Mutations in a nanobody designed against a Flavobacterium protein

The starting design is a 122-residue nanobody modelled across a group of strands and a loop near the C-terminus of its target, a T9SS type A sorting domain-containing protein from Flavobacterium. All structures, and the effect of every mutation, are computed rather than measured.

Target: AGVYTVDALVQMPNYNDLQLSATMTIDNATITGVMFNNGTFTYDGTAHSIFVSGTTAGATVIYTITDSQNNTQPGNSAVNVGVYTVTAIISMANYENLELQAILTIDNDLGISESEEETKISVYPNPFTDIIKVSKIENVKVIYVFDISGRLVRTLAPSTELNLSNLAQESYLLVIVMENNYKKSFKIIKK

Starting design: QVQLQESGGGLVQAGGSLRLSCAASGSLSDLFAMGWYRQAPGKEREFVATIFWFGWPGYADSVKGRFTISRDNAKNTVYLQMNSLKPEDTAVYYCAVLLLDVDGDDPVTRYWGQGTQVTVSS

Numbering is sequential along each chain, not by an antibody scheme, so residues above 122 always belong to the target. Binder residues Y37, T50 and R110 hydrogen-bond to the backbone of the target's I148–G150 loop, while F47, F52 and L98 rest against it. F32, F52, F54 and W56 surround target L173, and CDR3 reaches across Y144, F146, V177 and K183. Each mutant is made from, and compared with, the best design so far, called the incumbent.

Mutant 1. Versus the incumbent, G58I/V102I/V108F is probably a far weaker binder. Originally G58 grazes I148, V102 meets V177, N181 and K183, and V108 lies on F146. The mutant cannot be placed reliably on the target. All three mutations add bulk, so crowding is plausible, though none can be singled out.

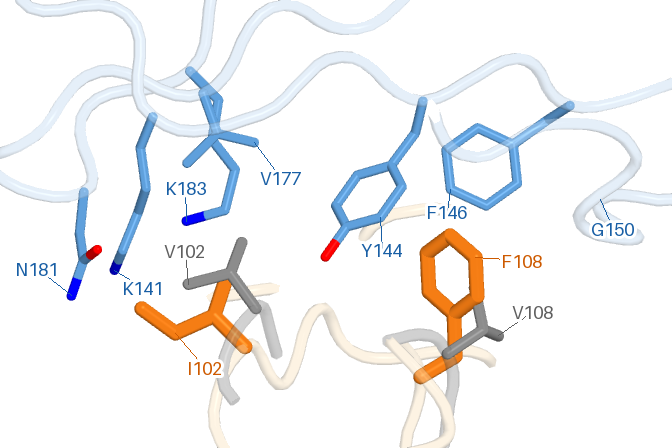
V102I and V108F laid onto the earlier pose near target F146, V177 and N181, with old side chains gray, new ones orange and target residues blue. The close-ups each come from a single predicted structure, whose polar contacts are dashed; a bond that most other predictions lack is treated as absent in the text.

Mutant 2. Once G58Y/L100A/V108A is introduced, predicted binding becomes much weaker. Again no dependable pose emerges. L100 and V108 both cover F146 in the incumbent, and alanines may leave that ring exposed, but the large tyrosine at 58 could also be responsible.

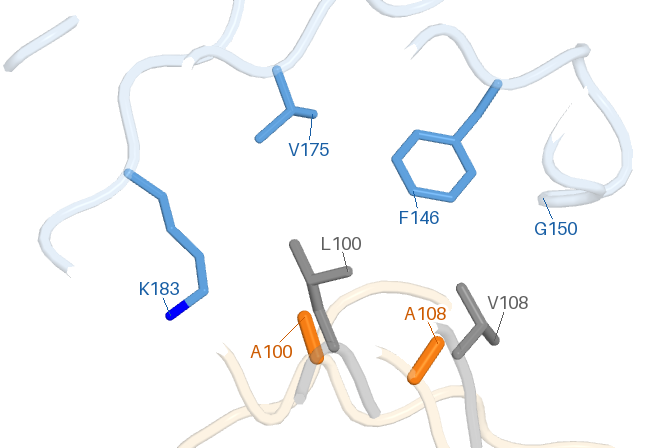
L100A and V108A laid onto the earlier pose near target F146 and K183.

Mutant 3. F54E/G58P/R110W is a probable improvement and becomes the incumbent. Residue 54 moves from L173 to the polar S185, P58 rests on I148, and W110 trades a backbone hydrogen bond for packing against G150. The binder resettles, gaining contacts with Y144 and V175 while giving up some others. Glycine leaves the backbone accessible to a flat ring, which may suit tryptophan, although the three mutations share the credit.

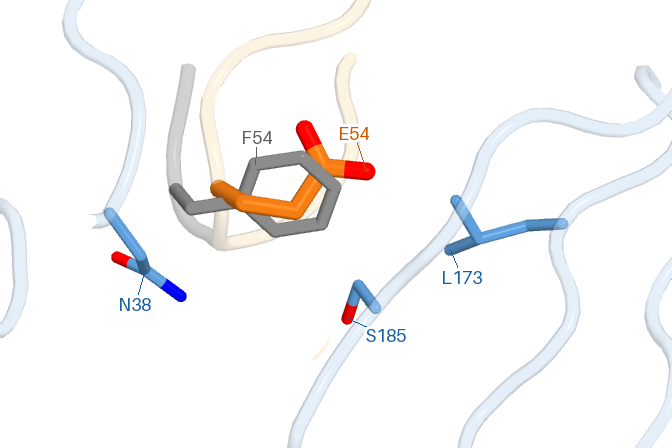
F54E with target L173 and S185.

Mutant 4. With L98I adopted, the target is expected to be held more tightly, and this mutant takes over as incumbent. L98 touches F146 and G150, whereas I98 touches only G150 in an adjusted pose. The contacts do not explain the gain; branching close to the backbone may help steady the base of CDR3.

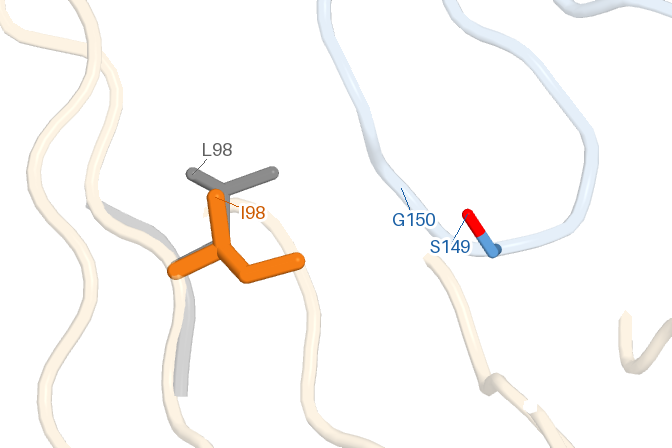
L98I with target S149 and G150.

Mutant 5. Relative to the incumbent, I98V makes a roughly equivalent binder in the prediction, and I98 stays. The pose moves and the shorter valine only brushes G150. Both residues are β-branched, suggesting that shape matters more here than the extent of that contact.

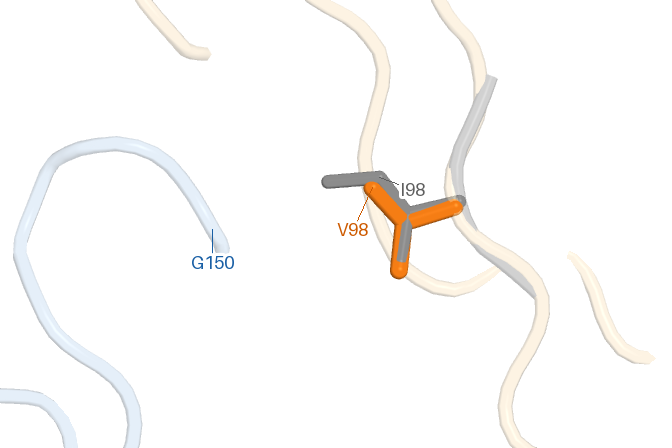
I98V with target G150.

Mutant 6. For L28R/F52W/V102I, the computed result is a loss relative to the incumbent. Residue 28 makes no lasting contact in either form. W52 exchanges I148 for F146, and I102 additionally reaches K141. Meanwhile F32 loses L173, L100 loses F146, and D103 loses a hydrogen bond to N181 that is present in the incumbent. The larger side chains may be displacing their neighbours.

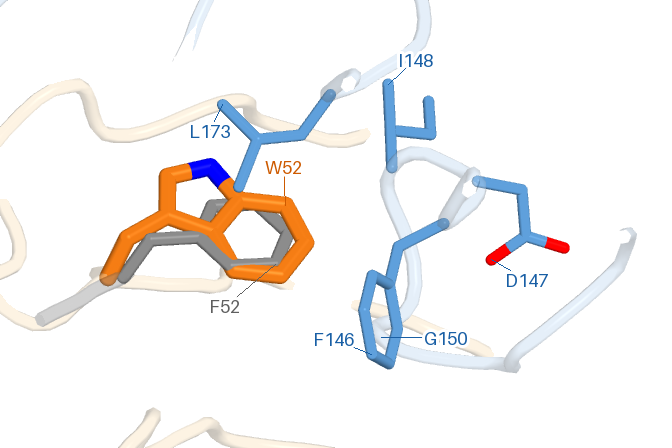
F52W with target F146, I148, G150 and L173.

Mutant 7. Versus the incumbent, W56Y/P58A/W110R is probably the weaker binder. W56 spans I148, S171, Y172, L173 and K187, but Y56 keeps only K187. A58 still meets I148, R110 merely skims the loop, and F32 slips off L173 as the pose changes. Reduced aromatic coverage is a likely cause, though it cannot be assigned to one tryptophan.

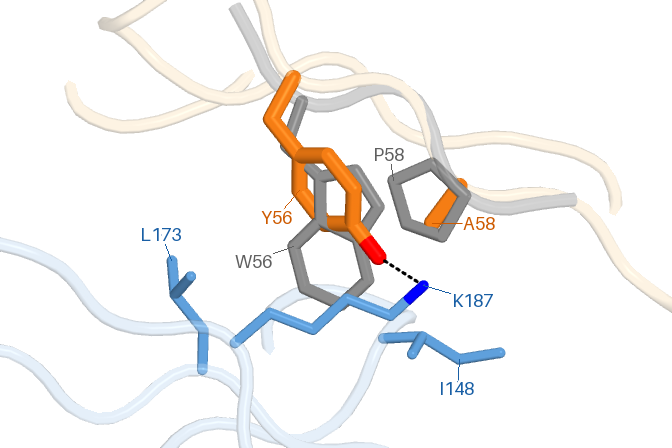
W56Y and P58A with target I148, L173 and K187.

Mutant 8. Once L100V is introduced, the modelled binding becomes weaker. Valine retains leucine's contacts with Y144 and F146 and adds K183, but the binder shifts and V102 loses N181. Perhaps the shorter side chain reaches the two rings only at the expense of the fit further along CDR3.

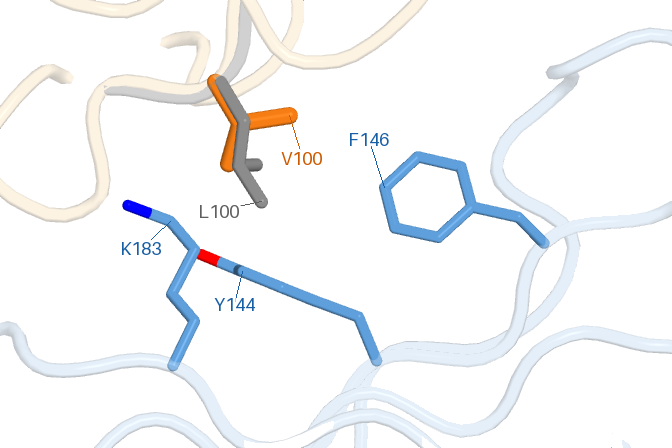
L100V with target Y144, F146 and K183.

Mutant 9. E54M/I98V/L100T is a probable impairment. In an altered pose, M54 lies on L173 in place of the incumbent's E54–S185 hydrogen bond, V98 hardly reaches G150, and T100 leaves both Y144 and F146, only grazing K183. I98V alone is about neutral, so suspicion falls on the lost hydrogen bond and on the small, polar threonine beside an aromatic patch.

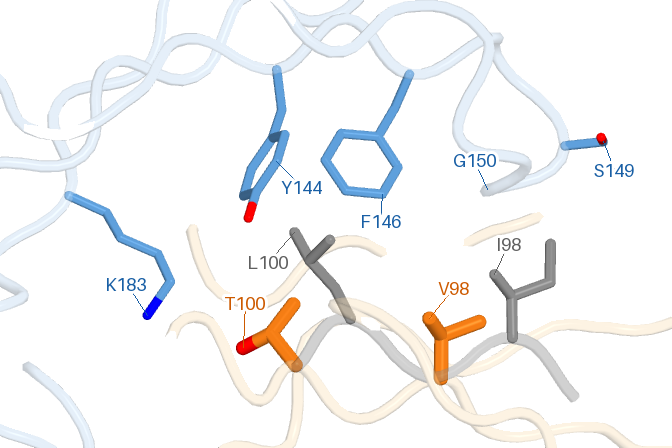
L100T and I98V with target Y144, F146, G150 and K183.

Mutant 10. Should L100F/D103Y/P107K be adopted, the target is expected to be held far more weakly. F100 keeps Y144 and F146, and K107 keeps Y144, but Y103 forfeits aspartate's salt bridge with K141 and hydrogen bond to N181. The binder also moves, bringing its N76 against target M35. Losing the charge pair is a plausible cause, although the other mutations may contribute.

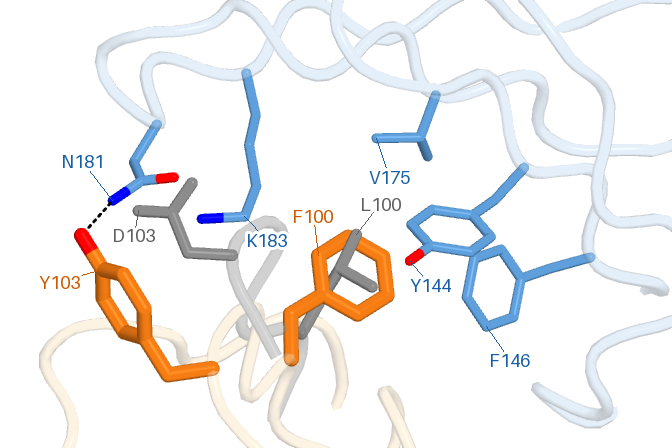
L100F and D103Y with target Y144, F146, N181 and K183.

Mutant 11. Relative to the incumbent, I98M is predicted to make a much poorer binder. Methionine lies on F146 instead of G150, and the resulting pose takes W53 off V175, K183 and S185. A long, flexible side chain here appears to disturb even CDR2, consistent with the preference for isoleucine or valine over leucine.

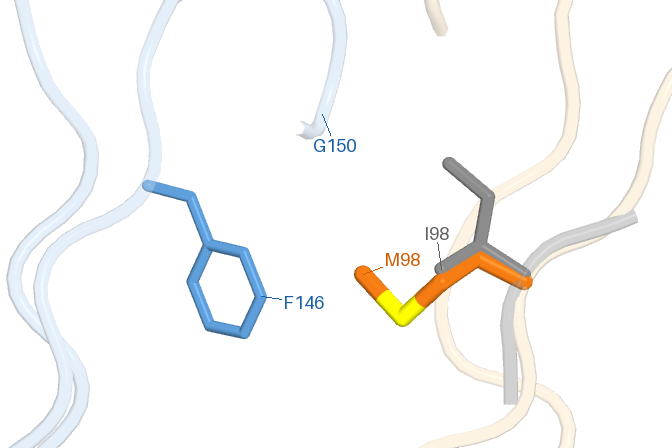
I98M with target F146 and G150.

Mutant 12. For W53Y/E54N/D105P, the computed result is a gain, making it the new incumbent. Y53 gives up tryptophan's contact with V175, stays against K183 and S185, and hydrogen-bonds to S185. N54 loses glutamate's bond to that serine and sits at the fringe. Residue 105 makes no persistent contact before or after. Combining packing and hydrogen bonding in one residue may help, as may proline stiffening CDR3, but neither is tested alone.

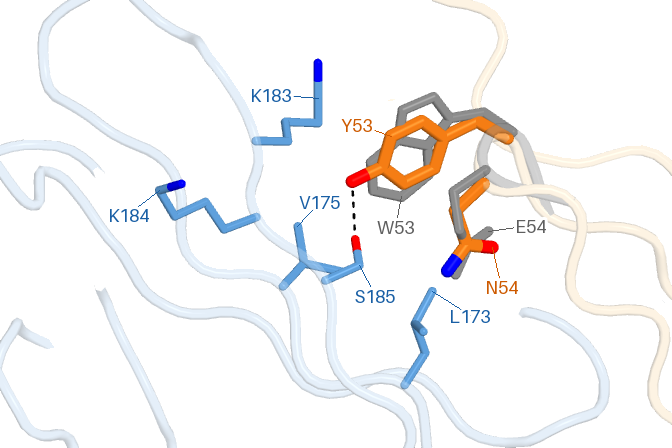
W53Y and E54N with target V175, K183 and S185.

Mutant 13. Versus the incumbent, N54G/W56L/P107I is probably a far weaker binder. I107 still meets Y144, but CDR2 leaves its site: Y53 loses K183 and S185, L56 lands on target I65, Q73 and Y84, and G54 drifts toward target N80 and V81. This relocation suggests that the broad W56 ring helps anchor the loop, though glycine may also loosen it.

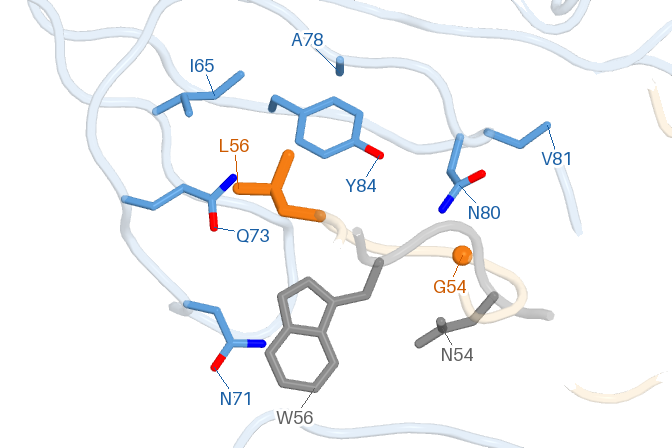
W56L and N54G with target I65, Q73, N80 and Y84.

Mutant 14. Once G55L/W56Y/L100G is introduced, predicted binding becomes much weaker, and no trustworthy pose is found. The mutations remove both the tryptophan spanning I148 to K187 and the leucine covering Y144, F146 and K183. G55 has no stable target contact, but replacing it could strain the CDR2 turn.

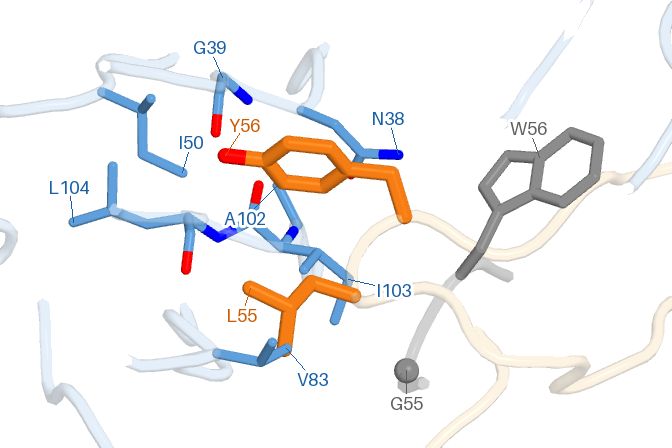
W56Y and G55L laid onto the earlier pose, with target N38, I50 and V83 among the residues drawn.

Mutant 15. T50Y/F52L/D103N is a probable impairment, and a large one. Y50 preserves the hydrogen bond to the I148 backbone and spreads over I148–G150, while L52 withdraws from that loop and keeps only L173. Neutral N103 loses the K141 salt bridge and the N181 hydrogen bond. In the shifted pose W56 comes off S171, Y172 and L173, so bulk at 50 may be prying CDR2 away.

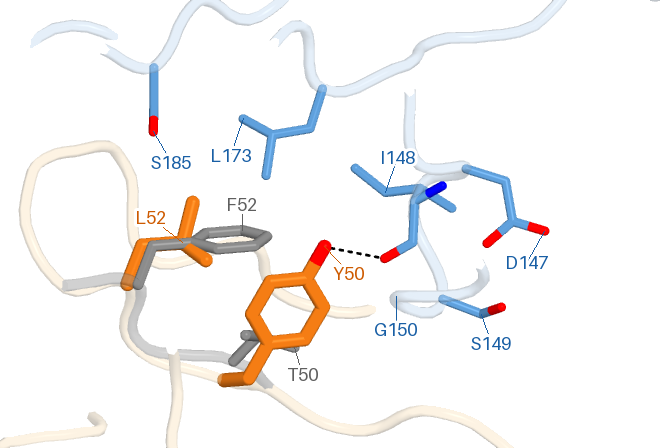
T50Y and F52L with target I148, S149, G150 and L173.

Mutant 16. Should F32M/T50F/D103N be adopted, the target is expected to be held more weakly. M32 keeps F146 but loses L173 and V175, F50 replaces the I148 hydrogen bond with packing on S149 and G150, and N103 again lacks aspartate's polar links. As the binder moves, F52 loses G150 and Y53 loses K183. A new salt bridge between binder D30 and K183 apparently does not compensate.

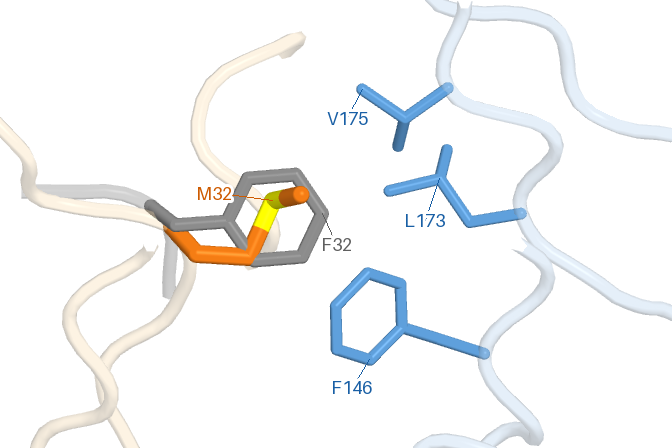
F32M with target F146, L173 and V175.

The best design overall is mutant 12, which differs from the start by W53Y/E54N/G58P/L98I/D105P/R110W. It has a confidently modelled interface and is predicted to bind far better than the starting design.

Final design: QVQLQESGGGLVQAGGSLRLSCAASGSLSDLFAMGWYRQAPGKEREFVATIFYNGWPPYADSVKGRFTISRDNAKNTVYLQMNSLKPEDTAVYYCAVILLDVDGPDPVTWYWGQGTQVTVSS

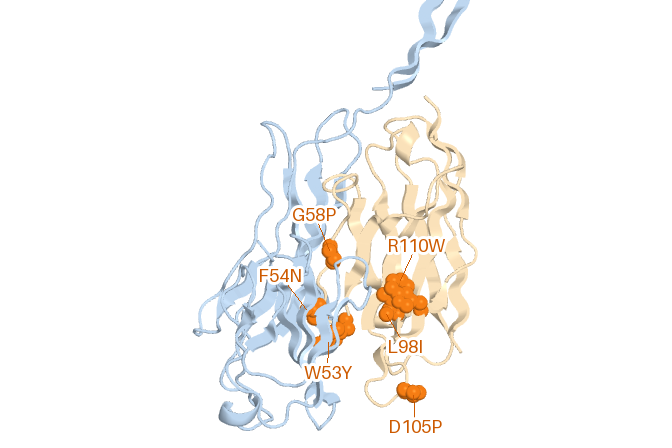
The whole final complex, with the target pale blue, the binder pale orange and side chains that differ from the start as orange spheres.

The predictions favor a binder that covers the target's hydrophobic strand surface with F32, F52 and the broad W56 around L173, and with the aliphatic L100 and V108 on F146. Against the I148–G150 loop, the preferred design has backbone hydrogen bonds from Y37 and a small T50, with packing from F47, P58 and W110. Position 98 does best with a compact β-branched residue. At the polar edges, the models favor a tyrosine at 53 bonding to S185 and an aspartate at 103 pairing with K141 and N181.

The clearest changes to avoid, each tested alone, are methionine at 98 and valine at 100. Evidence from combined mutations also argues against shrinking W56, replacing F32 or F52, removing the charge at 103, and placing aromatics at 50. Added bulk and new contacts are not predicted to help when they unseat the residues that already fit.